Researcher: What surface of the target does this binder cover?

Modeller: A largely helical face of an ORF6C domain-containing protein from Flavobacteriales, mixing charged and hydrophobic side chains. The structures and binding outcomes here are all computed, not measured.

Researcher: The target sequence is MSEINQNIIGDNNLQVGTNNGQIIQTKQIKQVTEVLHDPNQHITDAQALEIRNKITELVDMLASTGKNKGSLFKQEYNTFYKEFKISSYKLLPKDKYEEALIWLRKRNAYKGKKVLRQGNKEEWRKEQYTAIYFKAGNLGMSKEELYLFATEKLALKKPLTSLKELSDTRLEKLYKYIIVKE

The starting nanobody, our first template, is QVQLQESGGGLVQAGGSLRLSCAASGNTFIIIRMGWYRQAPGKERELVASISLTGRTNYADSVKGRFTISRDNAKNTVYLQMNSLKPEDTAVYYCAAGSSPEGFLTPLLLGDVEYWGQGTQVTVSS

The two are predicted to dock like this:
Amino acid sequence: MSEINQNIIGDNNLQVGTNNGQIIQTKQIKQVTEVLHDPNQHITDAQALEIRNKITELVDMLASTGKNKGSLFKQEYNTFYKEFKISSYKLLPKDKYEEALIWLRKRNAYKGKKVLRQGNKEEWRKEQYTAIYFKAGNLGMSKEELYLFATEKLALKKPLTSLKELSDTRLEKLYKYIIVKE
Amino acid sequence: QVQLQESGGGLVQAGGSLRLSCAASGNTFIIIRMGWYRQAPGKERELVASISLTGRTNYADSVKGRFTISRDNAKNTVYLQMNSLKPEDTAVYYCAAGSSPEGFLTPLLLGDVEYWGQGTQVTVSS
């Protein structure tokens, strides 16, 4: 038998002549009851910190597009609260912790990476160039050897003279070809 | 097959410093992003810091301003300078690495880690 808190909240109160008998007005239940943290039912401080860290990772990634961090935190916490039907991340039920981590990992992988890449095309390309040159250097390839490799693998009509000439798609294909090269 | 070898862990008093190192060996040509996770008893592993090939860094809020990650690409080695250590920093520290190009702009997220070290214990006494 669940204990429904007896706080009467909002405009749906039974203060007038009521003896608490019919406290079960759907409206006052809908008006949020204060839920106290219970270590037997809710996640630990360490688990709460991990959830906060996951949300922070996504917000930090999204802020690179110039959006306000405070707005992003509000957005992402509210999305998380709606998904798990809670009023604070510390009140996440223990048995929902692993589900919440999976949800946050999926959200970070899907939304954060896509939005971050789209908003930071030049930086994404710079990381690609750096990785390709790093791998080529470890293979002992000169720039000329790398450009010949790229020209052949990408079937280019003209010899490549700079990685900057490649479209995003071709640059990504080159990365995939060279990372497996021996 | 990439192998990650951590070193530099140990016992230190609160307020002290440690420098962790992690060297990658084997087929290391494909390691693009490296970093450090930590796990205290009874807790989940958490990202501490990560660094890309171009030097882009990410830090957990709990360590910002106290820890510095750096990388020597020629040696395939990542370092974590840990200053102003607190008892709460006590954990096993794991070197982590990944190569996914979709992860270039992000922290080294758990789902992107392809290789783990064996871990090195850091204990901070009060």
């Amino acid at each position: 038998m669940s204990e429904i808190n007896q706080n009467i909240i909002g405009d749906n109160n039974l203060q007038v002549g009521t003896n608490n008998g019919q406290i079960i007005q759907t409206k006052q239940i809908k008006q949020v009851t204060e839920v106290l943290h219970d270590p037997n039912q809710h996640i630990t401080d360490a688990q709460a910190l991990e959830i906060r860290n996951k949300i922070t990772e996504l917000v930090d990634m999204l802020a690179s597009t110039g959006k306000n961090k405070g707005s992003l935190f509000k957005q992402e916490y509210n999305t998380f609260y709606k998904e798990f039907k809670i009023s604070s991340y510390k009140l996440l039920p223990k048995d929902k912790y692993e589900e919440a981590l999976i949800w946050l990992r999926k959200r970070n992988a899907y939304k954060g990476k896509k939005v971050l890449r789209q908003g930071n095309k030049e930086e994404w390309r710079k990381e690609q160039y750096t990785a390709i040159y790093f791998k080529a250097g470890n293979l002992g390839m000169s720039k000329e050897e790398l450009y010949l490799f790229a020209t052949e693998k990408l079937a280019l009509k003209k010899p490549l003279t700079s990685l900057k000439e490649l479209s995003d798609t071709r640059l990504e294909k080159l990365y995939k070809y060279i990372i497996v090269k021996e | 097959q990439v192998q990650l070898q951590e070193s530099g862990g140990g016992l230190v008093q609160a307020g002290g410093s440690l420098r962790l190192s992690c060297a990658a060996s084997g087929n290391t040509f494909i390691i693009i992003r490296m970093g450090w996770y930590r796990q205290a008893p009874g807790k989940e592993r958490e990202l501490v810091a990560s660094i890309s090939l171009t030097g882009r860094t990410n830090y957990a809020d709990s360590v910002k301003g106290r820890f510095t990650i750096s990388r020597d690409n020629a040696k395939n080695t990542v370092y974590l300078q840990m200053n102003s250590l607190k008892p709460e920093d006590t954990a096993v520290y794991y070197c982590a690495a990944g190569s996914s190009p979709e992860g270039f702009l992000t922290p080294l997220l758990l789902g992107d880690v392809e290789y783990w070290g064996q871990g090195t214990q850091v204990t901070v006494s009060s």

Numbering runs sequentially along each chain, without an antibody scheme. The first round makes p.Thr54Ile and p.Leu109Arg in the binder. Thr54, in CDR2, hydrogen-bonds to target Glu127 and touches Thr130; Leu109, in CDR3, grazes target Asn108 and Lys113. Improvement or liability?

Modeller: A large predicted liability, with no reliable pose. Isoleucine cannot keep the hydrogen bond, and arginine may be repelled by Lys113 here.

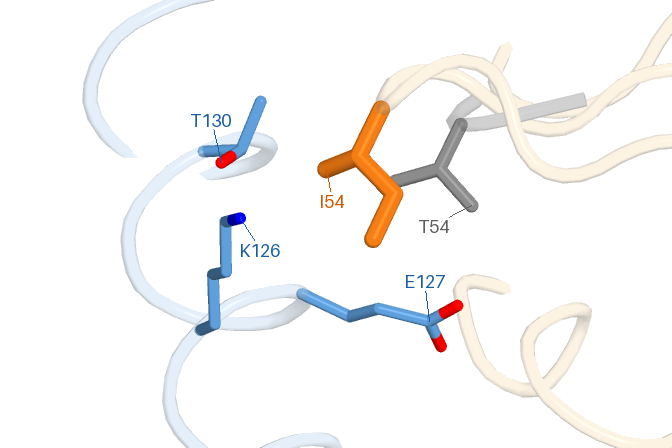
Binder p.Thr54Ile by target Lys126, Glu127 and Thr130, with old side chains gray, new ones orange and target residues blue. In every panel, a dashed line is a polar contact in that particular model; the text follows the consensus of the predictions, so the two can differ.

Researcher: Do p.Phe29Glu and p.Phe104Thr raise affinity? CDR1's Phe29 rests against target Lys135 and Asn138, and CDR3's Phe104 against Glu127, Gln128, Ala131 and Tyr175.

Modeller: No, predicted affinity drops, and the placement becomes uncertain. Removing two aromatic rings probably sacrifices packing, though their shares cannot be separated.

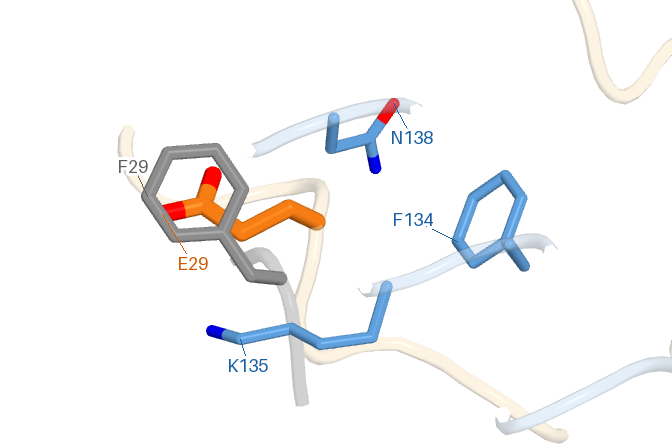
Binder p.Phe29Glu by target Phe134, Lys135 and Asn138.

Researcher: With p.Ile31Leu and p.Leu53Trp, should we expect improvement? CDR1's Ile31 has no steady contact; CDR2's Leu53 lies against target Ala131 and Phe134.

Modeller: No, expect a steep decline, without a dependable pose. Tryptophan may be too bulky against that helix, or Leu31 may reshape its loop.

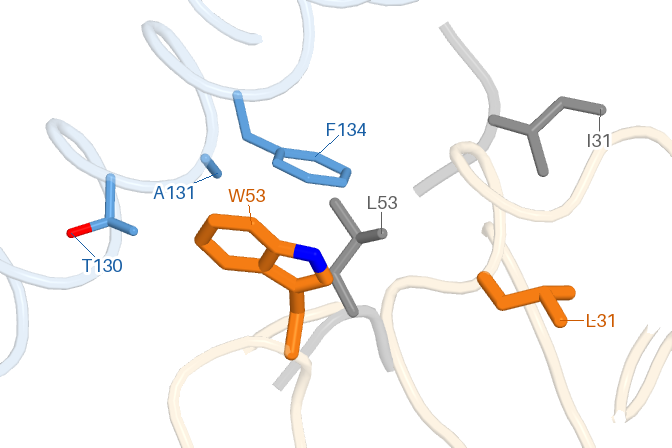
Binder p.Leu53Trp and p.Ile31Leu with target Thr130, Ala131 and Phe134.

Researcher: Phe29 still meets target Lys135 and Asn138, and CDR1's Ile32 touches Tyr175. Claim: a variant with p.Phe29Ser and p.Ile32Arg binds about as well as the template.

Modeller: False; it is predicted to bind better and becomes the template. Ser29 keeps Lys135 and hydrogen-bonds to Asn138, while Arg32 forms a salt bridge with Glu127 and a hydrogen bond with Gln128. These polar partnerships plausibly drive the gain. The pose also shifts: binder Phe104 reaches target Asn120 and Glu123, Leu53 trades Phe134 for Glu127, and Thr54 loses its hydrogen bond.

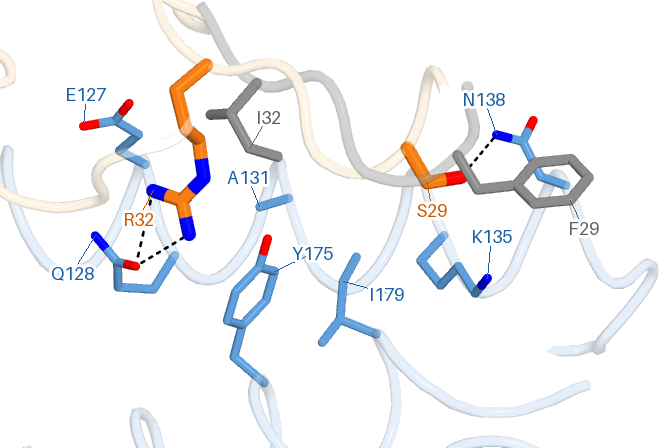
Binder p.Phe29Ser and p.Ile32Arg with target Glu127, Gln128, Ala131, Lys135, Asn138, Tyr175 and Ile179.

Researcher: Now p.Thr54Ile and p.Leu109Arg return. Thr54 merely touches target Glu127, and Leu109 has no steady partner. Help or hindrance?

Modeller: They help in the prediction, and both are kept. Ile54 lies along target Glu123, Lys126 and Glu127. Arg109 makes a salt bridge with Asp60, despite nearby Lys69, and binder Thr106 and Pro107 also reach Asp60. The shifted pose probably explains the reversal, since Thr54 has no hydrogen bond left to lose.

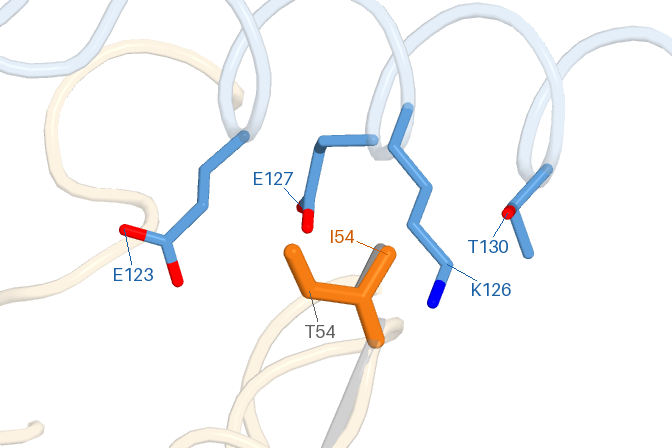
Binder p.Thr54Ile by target Glu123, Lys126, Glu127 and Thr130, with the old binder laid onto the new pose.

Researcher: Does affinity rise with p.Arg56His and p.Leu105Met? CDR2's Arg56 has a salt bridge with target Glu123; CDR3's Leu105 touches Asn120 and Glu123.

Modeller: Yes, predicted affinity improves, and both enter the template. His56 has no steady contact, but Met105 adds target Leu116, and binder Phe104 regains Asn120, lost in the previous round. Flexible methionine may fit this patch better, and the salt bridge appears dispensable.

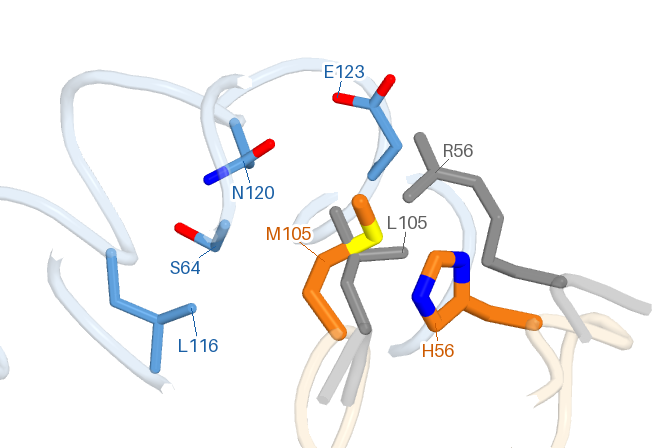
Binder p.Leu105Met and p.Arg56His with target Ser64, Leu116, Asn120 and Glu123.

Researcher: Should we expect a gain from p.Thr28Ser and p.Thr106Ser? CDR1's Thr28 brushes target Phe134 and Asn138; Thr106 sits against Asp60, Met61 and Leu116.

Modeller: No, expect a large decline. Ser28 only grazes Phe134 and Ser106 only Ser64, while binder residues 104, 105 and 107 each lose a partner. Each change removes just a methyl group, but Thr106's may help seat CDR3.

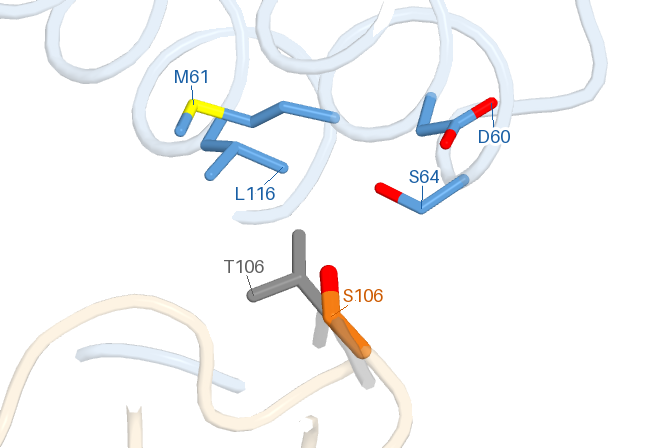
Binder p.Thr106Ser by target Asp60, Met61, Ser64 and Leu116.

Researcher: Arg32 bonds to target Glu127 and Gln128 and leans on Ala131 and Tyr175; Pro107 touches Asp60. Claim: p.Arg32Ser with p.Pro107Arg leaves binding about equal.

Modeller: False; predicted binding is far worse, with no settled pose. Serine lacks arginine's reach and charge, and replacing proline may loosen CDR3.

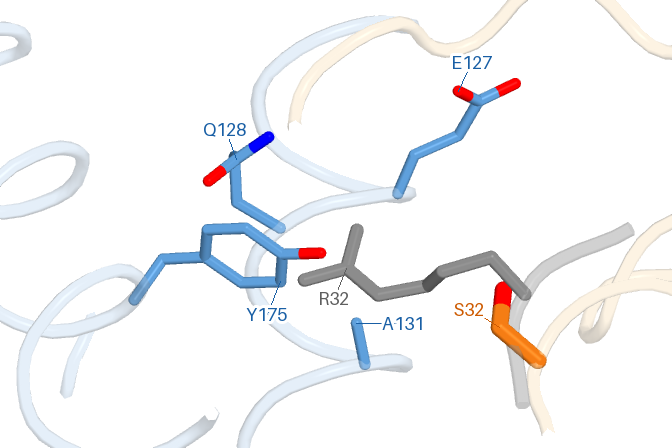
Binder p.Arg32Ser by target Glu127, Gln128, Ala131 and Tyr175.

Researcher: CDR1's Ile30 contacts target Ile179, and Pro107 still meets Asp60. Is p.Ile30Lys with p.Pro107Arg an asset or a liability?

Modeller: A severe liability in the model, which cannot place the binder reliably. Lysine brings charge to a hydrophobic contact. Arg107 figures in both declines but is never tested alone.

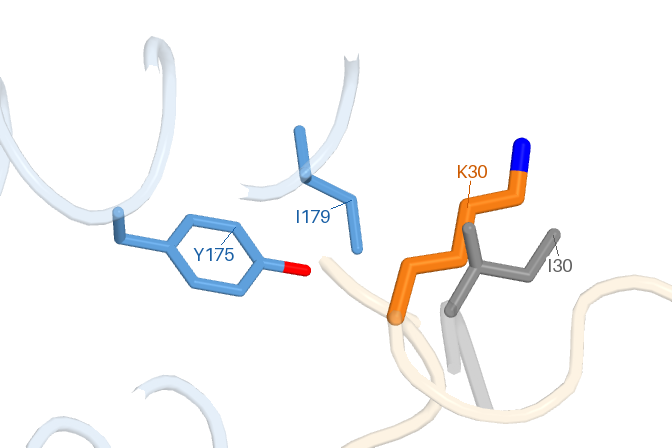
Binder p.Ile30Lys by target Tyr175 and Ile179.

Researcher: Do p.Arg32Asn and p.Thr106Phe strengthen binding? They replace the partners of target Glu127 and Gln128, and of Asp60, Met61 and Leu116.

Modeller: No, predicted affinity falls sharply, and no trustworthy pose emerges. Asparagine cannot form the salt bridge, and phenylalanine may crowd threonine's site.

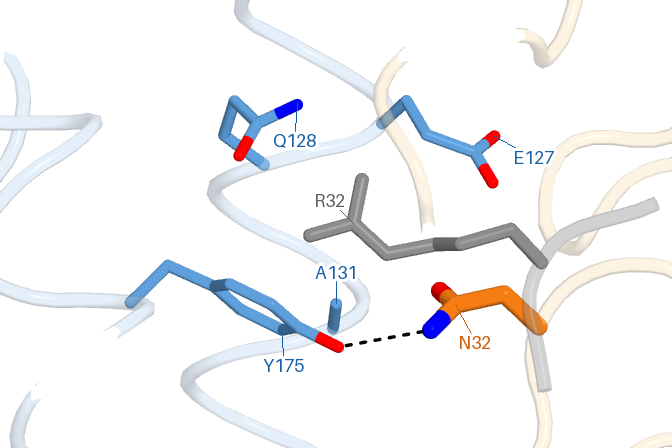
Binder p.Arg32Asn by target Glu127, Gln128, Ala131 and Tyr175.

Researcher: Would p.Ser29Leu and p.Phe104Trp improve things? Ser29 hydrogen-bonds to target Asn138; Phe104 now nestles among Leu116, Asn120, Glu123, Trp124 and Glu127.

Modeller: No, expect a large loss and an uncertain placement. Leucine's side chain cannot hydrogen-bond, and tryptophan may overfill an enclosed site.

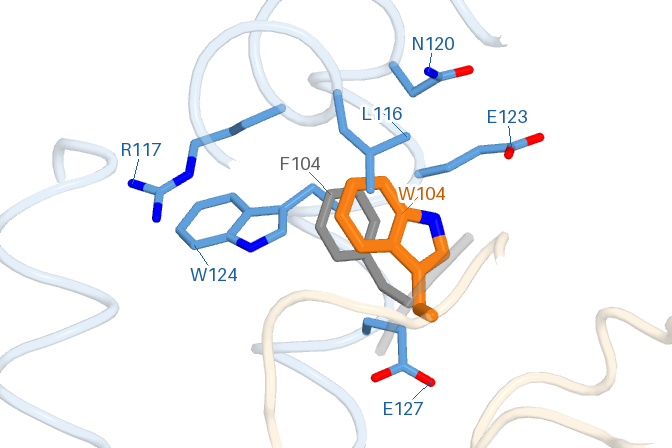
Binder p.Phe104Trp by target Leu116, Arg117, Asn120, Glu123, Trp124 and Glu127.

Researcher: Claim: p.Arg32His and p.Thr106Trp, replacing the residues that hold target Glu127 and Gln128 and cover Asp60, Met61 and Leu116, make little difference.

Modeller: False; modelled binding is much weaker. His32 hydrogen-bonds to Glu127 and Tyr175, but the salt bridge and the Gln128 bond are gone. Trp106 touches Met61, Ser64, Val115 and Leu116, while both it and binder Pro107 lose Asp60. The new contacts apparently fail to compensate.

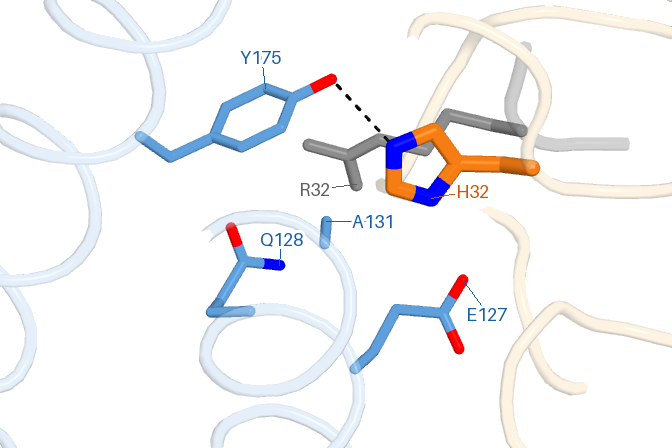
Binder p.Arg32His by target Glu127, Gln128, Ala131 and Tyr175.

Researcher: Does p.Arg32Asn with p.Pro101Asp help or harm? Arg32 pairs with target Glu127, and CDR3's Pro101 just brushes Gln128.

Modeller: The predicted harm is large, leaving no credible pose. The salt bridge is again impossible, and aspartate adds negative charge near an already acidic surface.

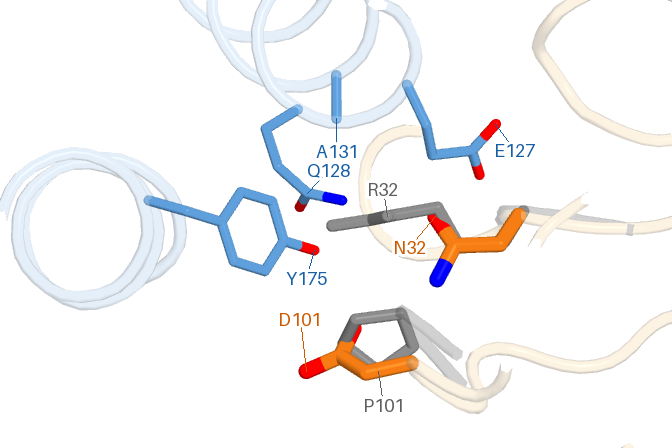
Binder p.Arg32Asn and p.Pro101Asp with target Glu127, Gln128, Ala131 and Tyr175, the variant laid onto the earlier pose.

Researcher: Is affinity higher with p.Arg32Tyr and p.Ile54Gln? Both original residues meet target Glu127, and Ile54 also covers Glu123 and Lys126.

Modeller: No, computed affinity is far lower, and the pose is unresolved. Tyrosine offers reach without charge, and glutamine may pack less well than isoleucine.

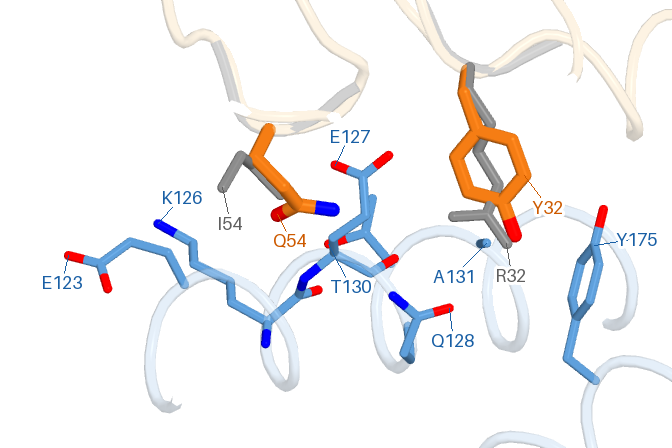
Binder p.Arg32Tyr and p.Ile54Gln with target Glu123, Lys126, Glu127, Gln128, Thr130, Ala131 and Tyr175, the variant laid onto the earlier pose.

Researcher: Should p.Ile30Val and p.Ser52Arg bring improvement? Ile30 rests on target Ile179, and CDR2's Ser52 grazes Glu127.

Modeller: No, expect a marked decline. Val30 keeps Ile179, and Arg52 even gains a salt bridge with Glu127. Binder Met105 loses Glu123 and Pro107 loses Asp60, but the contacts don't explain so large a drop.

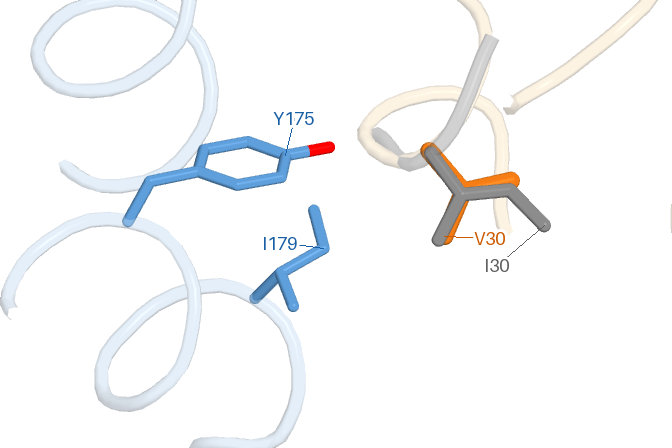
Binder p.Ile30Val by target Tyr175 and Ile179.

Researcher: Which design is best overall?

Modeller: The template from round six, predicted to bind far better than the start, with a confidently modelled interface. It carries p.Phe29Ser, p.Ile32Arg, p.Thr54Ile, p.Arg56His, p.Leu105Met and p.Leu109Arg.

Its sequence is QVQLQESGGGLVQAGGSLRLSCAASGNTSIIRRMGWYRQAPGKERELVASISLIGHTNYADSVKGRFTISRDNAKNTVYLQMNSLKPEDTAVYYCAAGSSPEGFMTPLRLGDVEYWGQGTQVTVSS

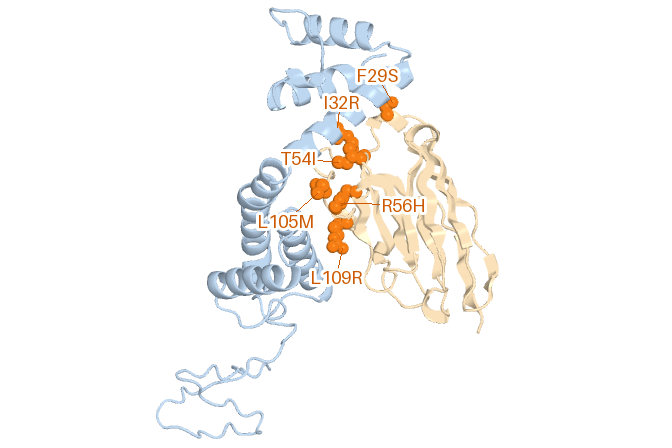
The final complex, with target pale blue, binder pale orange and side chains differing from the start as orange spheres.

Researcher: What does this target want from a binder?

Modeller: The predictions favor arginine at binder position 32, engaging target Glu127 and Gln128, and at 109, facing Asp60, plus a small hydrogen-bonding residue at 29 for Asn138. They favor medium hydrophobic side chains at 30, against Ile179, and at 53 and 54, along the Glu127 helix. In CDR3, Phe104 and Met105 cover the patch around target Leu116, while Thr106 and Pro107 sit by Asp60.

They disfavor replacing Arg32, putting tryptophan at 53 or 104, resizing Thr106, and adding charge at 30, 52, 101 or 107. Every change comes paired, so these individual preferences are inferences, and they can depend on the pose.